Scientist: What surface of the target does this binder cover?

Colleague: A mostly helical patch and its neighbouring loops on an HTH asnC-type domain-containing protein from Candidatus Lokiarchaeota. It mixes aromatic and aliphatic side chains with charged ones.

Scientist: The target sequence is: MDKIDMKLLAAMEENARISLKNLARDLNVKTSTIYHRLHKLRESNILERYTIVINPHEIGLTTHKLLAIRLKKMVIGKLDSMFLESFAKYISEQYDEVLFISVGDDDQIHCIATFRDEEHAADFLEEFQKNPYIDTIITIGLTNIFKGQKLFQFIESLLKPEEQGEYFDDDEEDEVNLDDEEQDENLSEVFF

The starting design, a 64-residue minibinder, is: MSDKKDYEKRKKEAEEKHDAFLEQLVKNLEKSKDGKISPEIKKEYAEKLLEIFKELHKELKELQ

Folding the sequences together gives this model.
């Protein structure tokens, strides 16, 4: 990955709808060079996918928490580090409210989670406390988000439970075909 | 029995079943030792742990 690739990624991270002609001019390269570099970045999995940045407040995600989760000392012993990491992966896969999760060097699991309100957060924490492997949860309310908006994404927990997963199946198959055939076109035409 | 006492009994049974799975997993890991755990074996046991946690979660949720 060279300096042209890095500048391309930076420009697209700022605005993925940027004109390829304007980007080629700004980088002093041909438009065909931009297409080739993007293709290679996707094939190497450096550019994994295109997504959007949302404003969480405007979609009803207004309650944010920082969590520090300590697991009970395991009688199992030999699984300590694997247990902690597998439990963090379980949380990551099970709860769409969790936007960031990692294992700290303090042997705790650290999360940033978002919720529609304090009642949603309380219900989430109540469910966590029922898990027999959790010892303690330290919860800190976060108010304003000054950086890190890219972590925020739509979560299905904004929907009522009976509406979740209900409406996506039949109308979305055409998008898969578009993704395969229009990769380069979509870069210049997406969201225009 | 009251519904709450029956719930607590079933919850305890689910937890004990999954603790038994964890104990068996540890025994199998200790049998495969030469003082080394290969990356493939480590991944296998991590995936089994994940499945144990997911199954316990599902069972506890169904009891409510």
């Amino acid at each position: 990955m060279d300096k042209i690739d890095m500048k391309l990624l930076a420009a697209m991270e700022e605005n993925a709808r940027i004109s390829l002609k304007n980007l080629a001019r700004d980088l002093n390269v041909k438009t065909s060079t931009i297409y080739h570099r993007l293709h290679k970045l996707r094939e190497s999995n450096i550019l994994e996918r295109y997504t959007i940045v949302i404003n969480p407040h405007e979609i009803g995600l207004t309650t944010h928490k920082l969590l520090a989760i300590r697991l009970k000392k395991m009688v199992i012993g030999k699984l300590d580090s694997m247990f902690l990491e597998s439990f963090a992966k379980y949380i990551s896969e099970q709860y769409d409210e969790v936007l960031f999760i990692s294992v700290g060097d303090d042997d705790q699991i650290h999360c940033i989670a978002t919720f529609r309100d304090e009642e949603h957060a309380a219900d989430f924490l109540e469910e966590f406390q029922k898990n027999p492997y959790i010892d303690t949860i330290i919860t800190i309310g976060l108010t304003n988000i000054f950086k890190g908006q890219k972590l925020f994404q739509f979560i299905e927990s904004l929907l009522k439970p009976e509406e979740q997963g209900e409406y996506f199946d039949d109308d979305e198959e055409d998008e898969v075909n578009l993704d395969d055939e229009e990769q380069d076109e979509n870069l210049s035409e997406v969201f225009f | 029995m009251s519904d709450k006492k029956d719930y607590e009994k079933r919850k305890k049974e689910a937890e004990e079943k999954h603790d038994a799975f964890l104990e068996q997993l540890v025994k199998n890991l200790e049998k495969s030792k030469d003082g080394k755990i290969s990356p493939e074996i480590k991944k296998e046991y991590a995936e089994k742990l994940l499945e144990i946690f997911k199954e316990l979660h599902k069972e506890l949720k169904e009891l409510q």

Colleague: All structures and outcomes here come from computation, not from experiment. Each candidate makes one or more swaps in the best design so far, the incumbent, and is compared with it.

Scientist: Any binding penalty from Glu15 to Ala with Phe53 to Ile?

Colleague: Yes, a large predicted penalty. In the incumbent, Glu15 on the first helix rests against target Pro132, while Phe53 on the second nestles among target Phe83, Ser86, Phe87, Tyr90 and Tyr133. The candidate cannot be placed reliably. Isoleucine may fill that aromatic pocket poorly, though either swap could contribute.

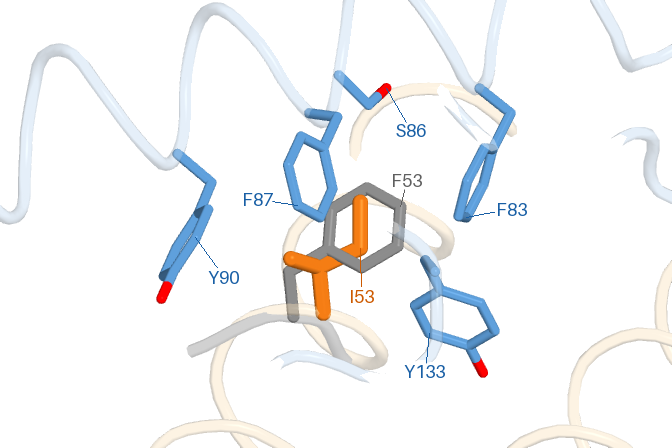
Phe53 to Ile, with the old side chain gray, the new one orange, and target residues including Phe83, Phe87, Tyr90 and Tyr133 blue. Each close-up shows one of several predicted models, with close polar atoms joined by dashes; the description keeps to bonds found in a majority of the models.

Scientist: Does Lys54 to Trp give better affinity than the incumbent has?

Colleague: No, far poorer predicted affinity. This second-helix lysine forms a salt bridge with target Glu93, whereas tryptophan only grazes target Tyr90. Losing the charge pair probably outweighs a new contact between binder Leu29 and target Leu79.

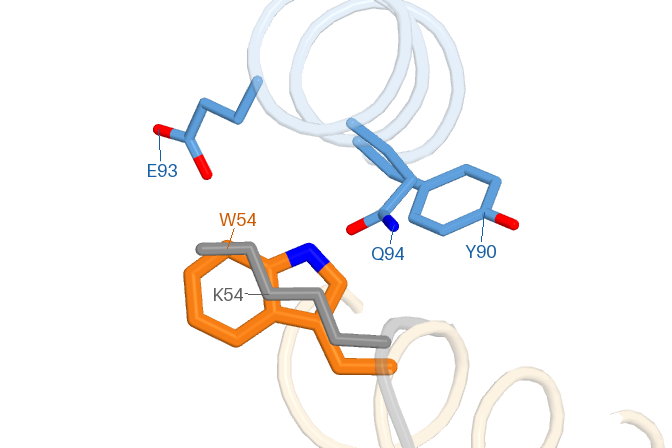
Lys54 to Trp beside target Tyr90, Glu93 and Gln94.

Scientist: Is the Val26 to Ala candidate a stronger or weaker binder?

Colleague: Stronger, by prediction, and it becomes the incumbent. Alanine keeps this first-helix position against target Ile76 and Leu79. Binder Leu25 now reaches target Leu79, and binder Leu29 meets target Lys78 and Leu79, although binder Leu22 loses target Tyr133. The smaller side chain may let its neighbours settle closer.

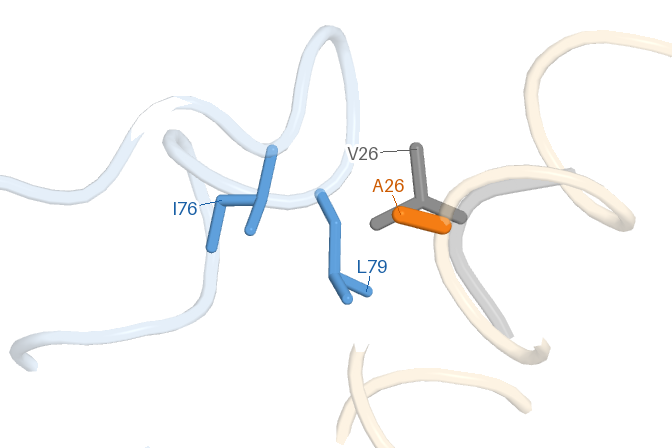
Val26 to Ala beside target Ile76 and Leu79.

Scientist: With Ala26 to Pro and Phe53 to Met, does it bind more tightly or more loosely?

Colleague: Far more loosely, the predictions say. No trustworthy pose emerges, so the new contacts are unknown. Proline could distort the helix facing target Ile76 and Leu79, and methionine lacks the ring that occupies the aromatic pocket, but their effects cannot be separated.

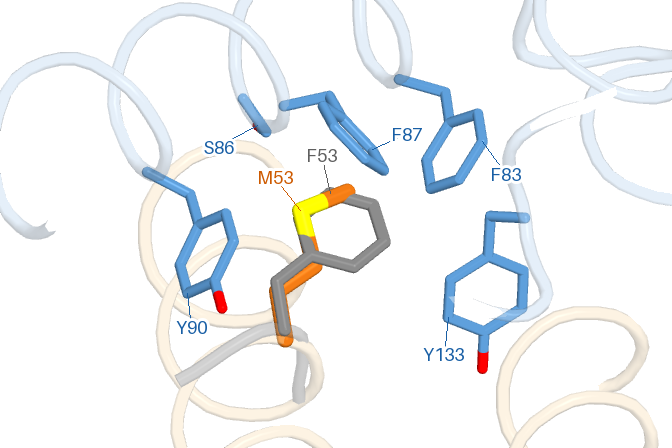
Phe53 to Met with target Phe83, Phe87, Tyr90 and Tyr133.

Scientist: Would Phe53 to Asp with Lys54 to Leu hurt the binder's grip?

Colleague: Yes, modelled binding weakens greatly, and the binder's placement is uncertain. Aspartate would bring a charge into a largely nonpolar pocket, and leucine cannot form a salt bridge with target Glu93. Either is a plausible cause.

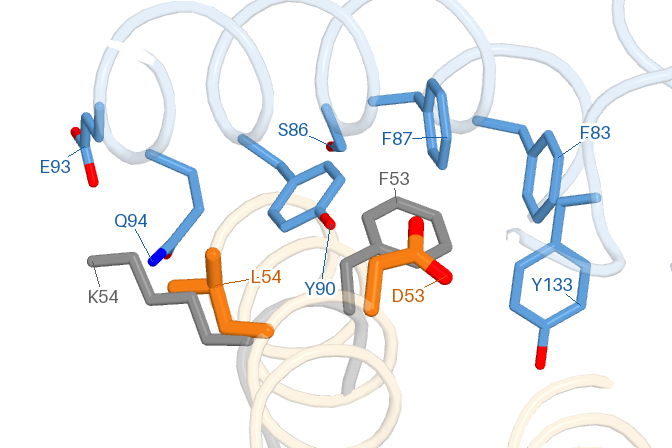
Phe53 to Asp and Lys54 to Leu, overlaid on the incumbent's pose, with target residues including Phe83, Tyr90 and Glu93.

Scientist: Any binding penalty from Lys54 to Pro?

Colleague: Yes, a heavy one is predicted. Proline touches target Tyr90 but gives up the Glu93 salt bridge. Despite some new packing elsewhere, hydrogen bonds disappear from binder Asp19 to target Tyr133 and from binder Glu30 to the backbone of target Lys78. As with tryptophan, the missing charge pair is a likely cause, and proline may also strain the helix.

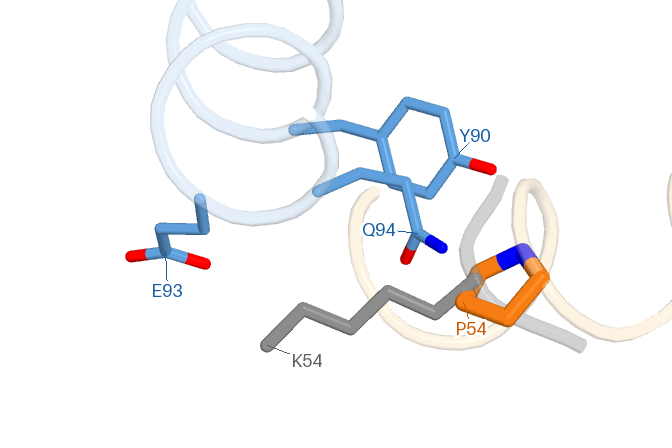
Lys54 to Pro beside target Tyr90, Glu93 and Gln94.

Scientist: Does Ala26 to Tyr with Phe53 to Asn give better affinity?

Colleague: No, much poorer computed affinity, with no dependable pose to inspect. Tyrosine may crowd target Ile76 and Leu79, while small, polar asparagine seems a poor substitute in the aromatic pocket. Neither can be blamed alone.

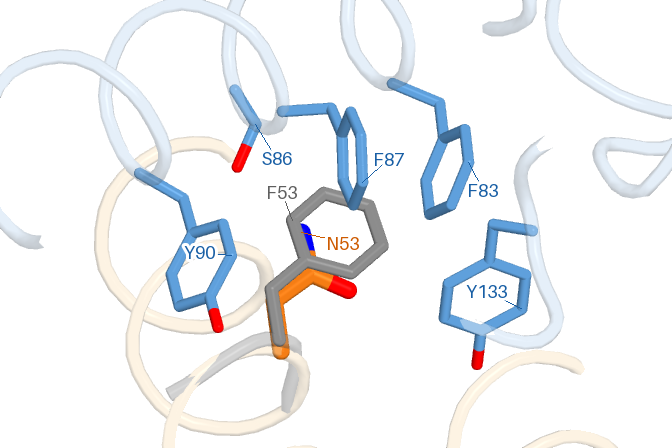
Phe53 to Asn with target Phe83, Phe87, Tyr90 and Tyr133.

Scientist: Is the candidate with Lys11 to Tyr and Ala46 to Lys stronger or weaker?

Colleague: Stronger in the predictions, so both swaps join Ala26 in the incumbent. On the first helix, Lys11 only brushes target Lys130, whereas tyrosine hydrogen-bonds to that residue's backbone and leans on target Pro132. On the second, Lys46 keeps alanine's backbone hydrogen bond to target Ser86, adds packing against target Met82 and Glu85, and forms a salt bridge with that glutamate. Both look useful, but how they share the credit is unknown.

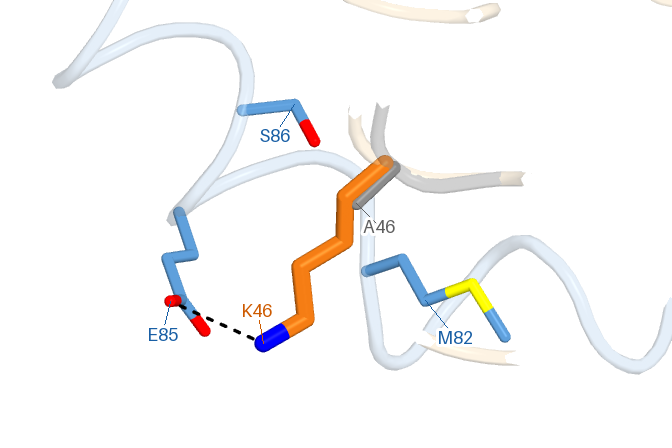
Ala46 to Lys beside target Met82, Glu85 and Ser86.

Scientist: Does Ile37 to Val with Lys42 to Arg make binding tighter or looser?

Colleague: Neither; it is expected to bind about as well, so the incumbent stays. In the binder's loop, valine keeps isoleucine's contacts with target Lys78 and Met82. On the second helix, arginine still touches target Met82 and adds hydrogen bonds to target Ser81 and a salt bridge with Glu85, without evident benefit.

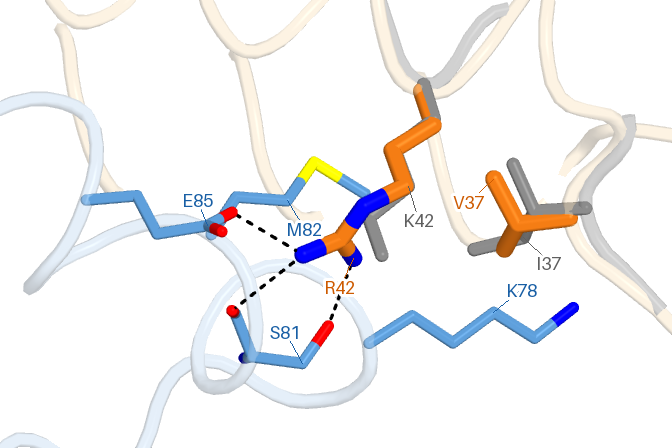
Lys42 to Arg and Ile37 to Val with target Lys78, Ser81, Met82 and Glu85.

Scientist: Would Lys42 to Arg alone hurt the grip?

Colleague: No, predicted binding holds steady, and the swap is not kept. Arginine makes the same additional bonds to target Ser81 and Glu85, so the valine is unlikely to be masking a gain in the previous candidate. The contacts don't explain why these bonds bring no advantage.

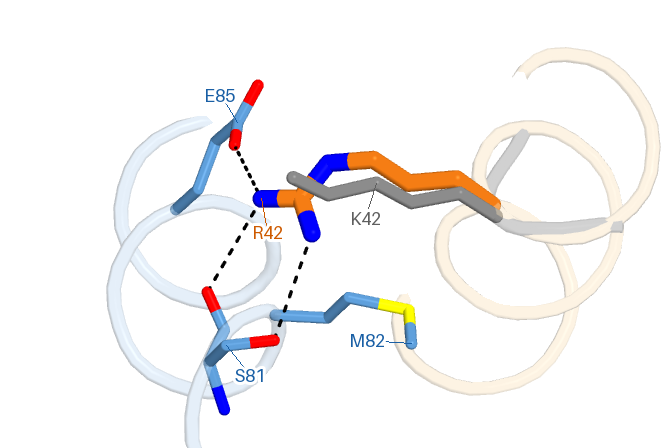
Lys42 to Arg beside target Ser81, Met82 and Glu85.

Scientist: Any penalty from Leu29 to Met with Leu50 to Met?

Colleague: Yes, a large one in modelled binding. On the first helix, Met29 keeps target Leu79 but loses Lys78. On the second, Met50 lies against target Lys89 and Tyr90 just as leucine does. Binder Asp19 and Glu30 lose their hydrogen bonds to the target, and binder Leu25 leaves target Leu79. Branched leucine may brace the interface better than flexible methionine at one or both sites.

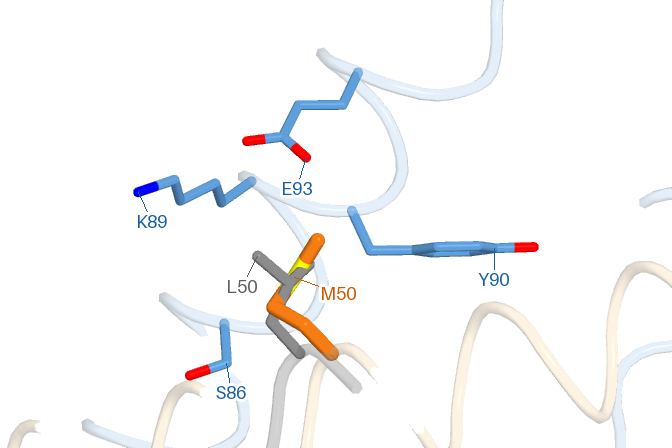
Leu50 to Met beside target Ser86, Lys89, Tyr90 and Glu93.

Scientist: Does Tyr7 to Gln with Glu15 to Arg give better affinity?

Colleague: No, predicted affinity is far poorer. Both sit on the first helix. Tyr7 only skims target Lys130 and glutamine makes no lasting contact, while arginine touches target Pro132 as glutamate does. Elsewhere, binder Tyr11, Asp19 and Glu30 lose their hydrogen bonds to the target. That may account for the drop, but the local contacts don't reveal which swap is responsible.

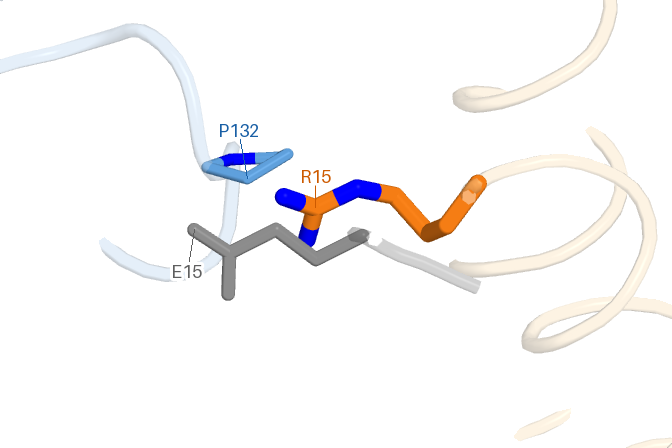
Glu15 to Arg beside target Pro132.

Scientist: Is the candidate with Tyr11 to Glu and Leu49 to Trp stronger or weaker?

Colleague: Much weaker, as computed. Glu11 keeps target Pro132 but loses the hydrogen bond to the Lys130 backbone. Leu49, on the second helix, fits among target Leu79, Met82, Phe83 and Ser86; tryptophan instead meets Phe83 and Tyr133. The binder shifts, gaining some first-helix contacts and losing others, including its Asp19 hydrogen bond. The bulky ring may not fit, though the other swap could matter too.

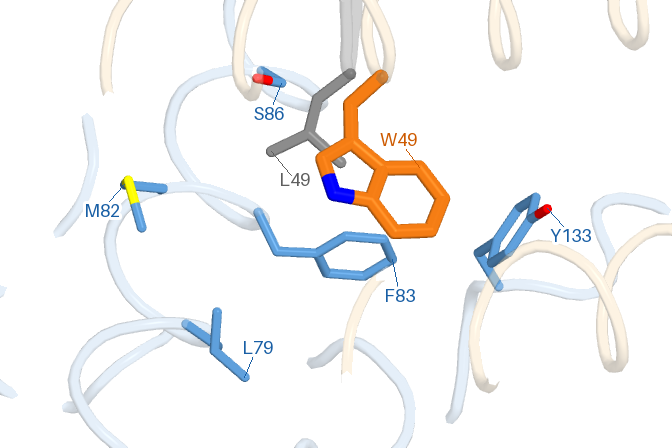
Leu49 to Trp with target Leu79, Met82, Phe83, Ser86 and Tyr133.

Scientist: With Glu8 to Asp and Glu40 to Ala, does it bind more tightly or more loosely?

Colleague: Neither; predicted binding is about the same, and the incumbent stays. These positions, on the first and second helix respectively, have no persistent target contact before or after, which probably explains the tolerance.

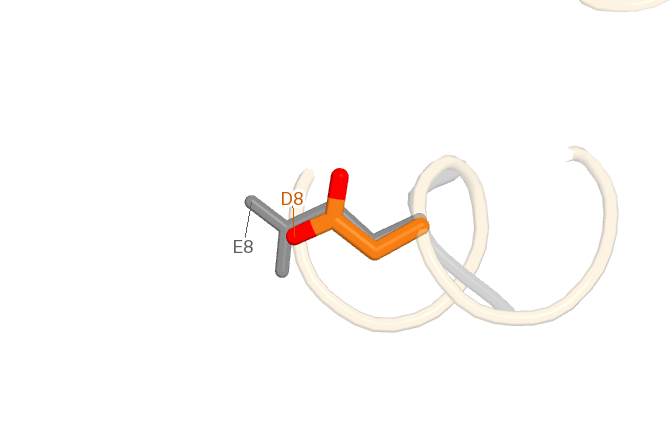
Glu8 to Asp, with no target residue near enough to draw.

Scientist: Would Asp19 to Asn hurt the grip?

Colleague: No, binding is expected to hold steady, and the incumbent stays. Asparagine preserves the first helix's hydrogen bond to target Tyr133, suggesting that this contact does not need a negative charge.

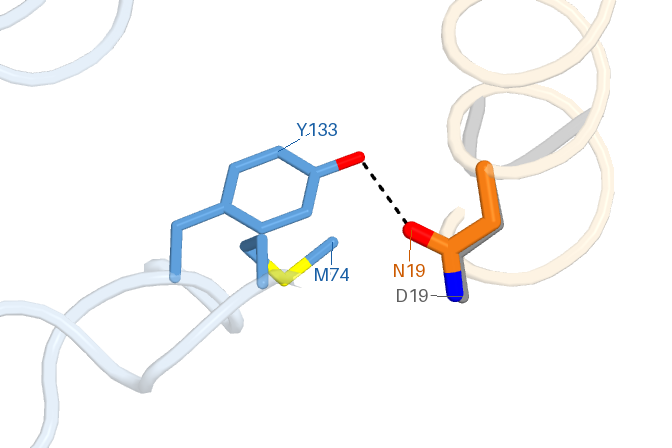
Asp19 to Asn beside target Met74 and Tyr133.

Scientist: Which design comes out best overall?

Colleague: The one carrying Val26 to Ala, Lys11 to Tyr and Ala46 to Lys. It is predicted to bind far better than the starting design, with a confidently modelled interface.

Its sequence is: MSDKKDYEKRYKEAEEKHDAFLEQLAKNLEKSKDGKISPEIKKEYKEKLLEIFKELHKELKELQ

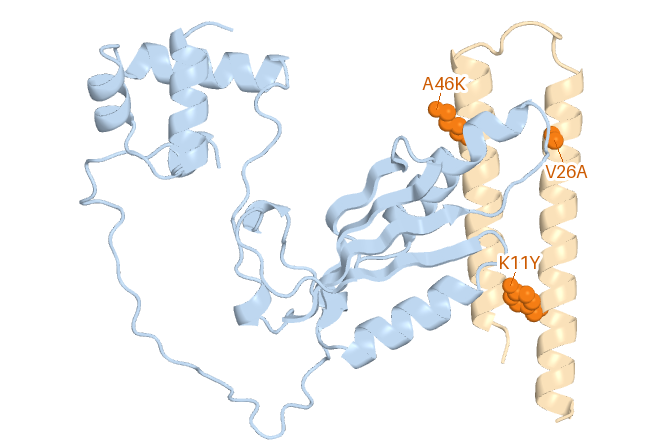
The final complex, with the target pale blue, the binder pale orange, and the side chains that differ from the start as orange spheres.

Scientist: So what does this target want from a binder?

Colleague: The predictions favor a nonpolar core: binder Phe53 in the aromatic pocket, leucines at 22, 49, 50 and 56 around it, and a small alanine at 26, with Leu25 and Leu29 against target Leu79. Around that, they favor binder lysines at 46, 54 and 61 facing target Glu85, Glu93 and Glu127, a tyrosine at 11 reaching target Lys130 and Pro132, and a hydrogen-bonding side chain at 19 for target Tyr133. The roles of binder positions 22, 25, 56 and 61 rest on contacts alone.

They argue against giving up the binder's Lys54 salt bridge and, on the less direct evidence of paired swaps, against replacing Phe53, enlarging Leu49, exchanging Leu29 and Leu50 for methionines, or altering Tyr7 and Glu15 together. Extra polar bonds from position 42 bring no predicted gain, and proline is best kept out of the contacting helices.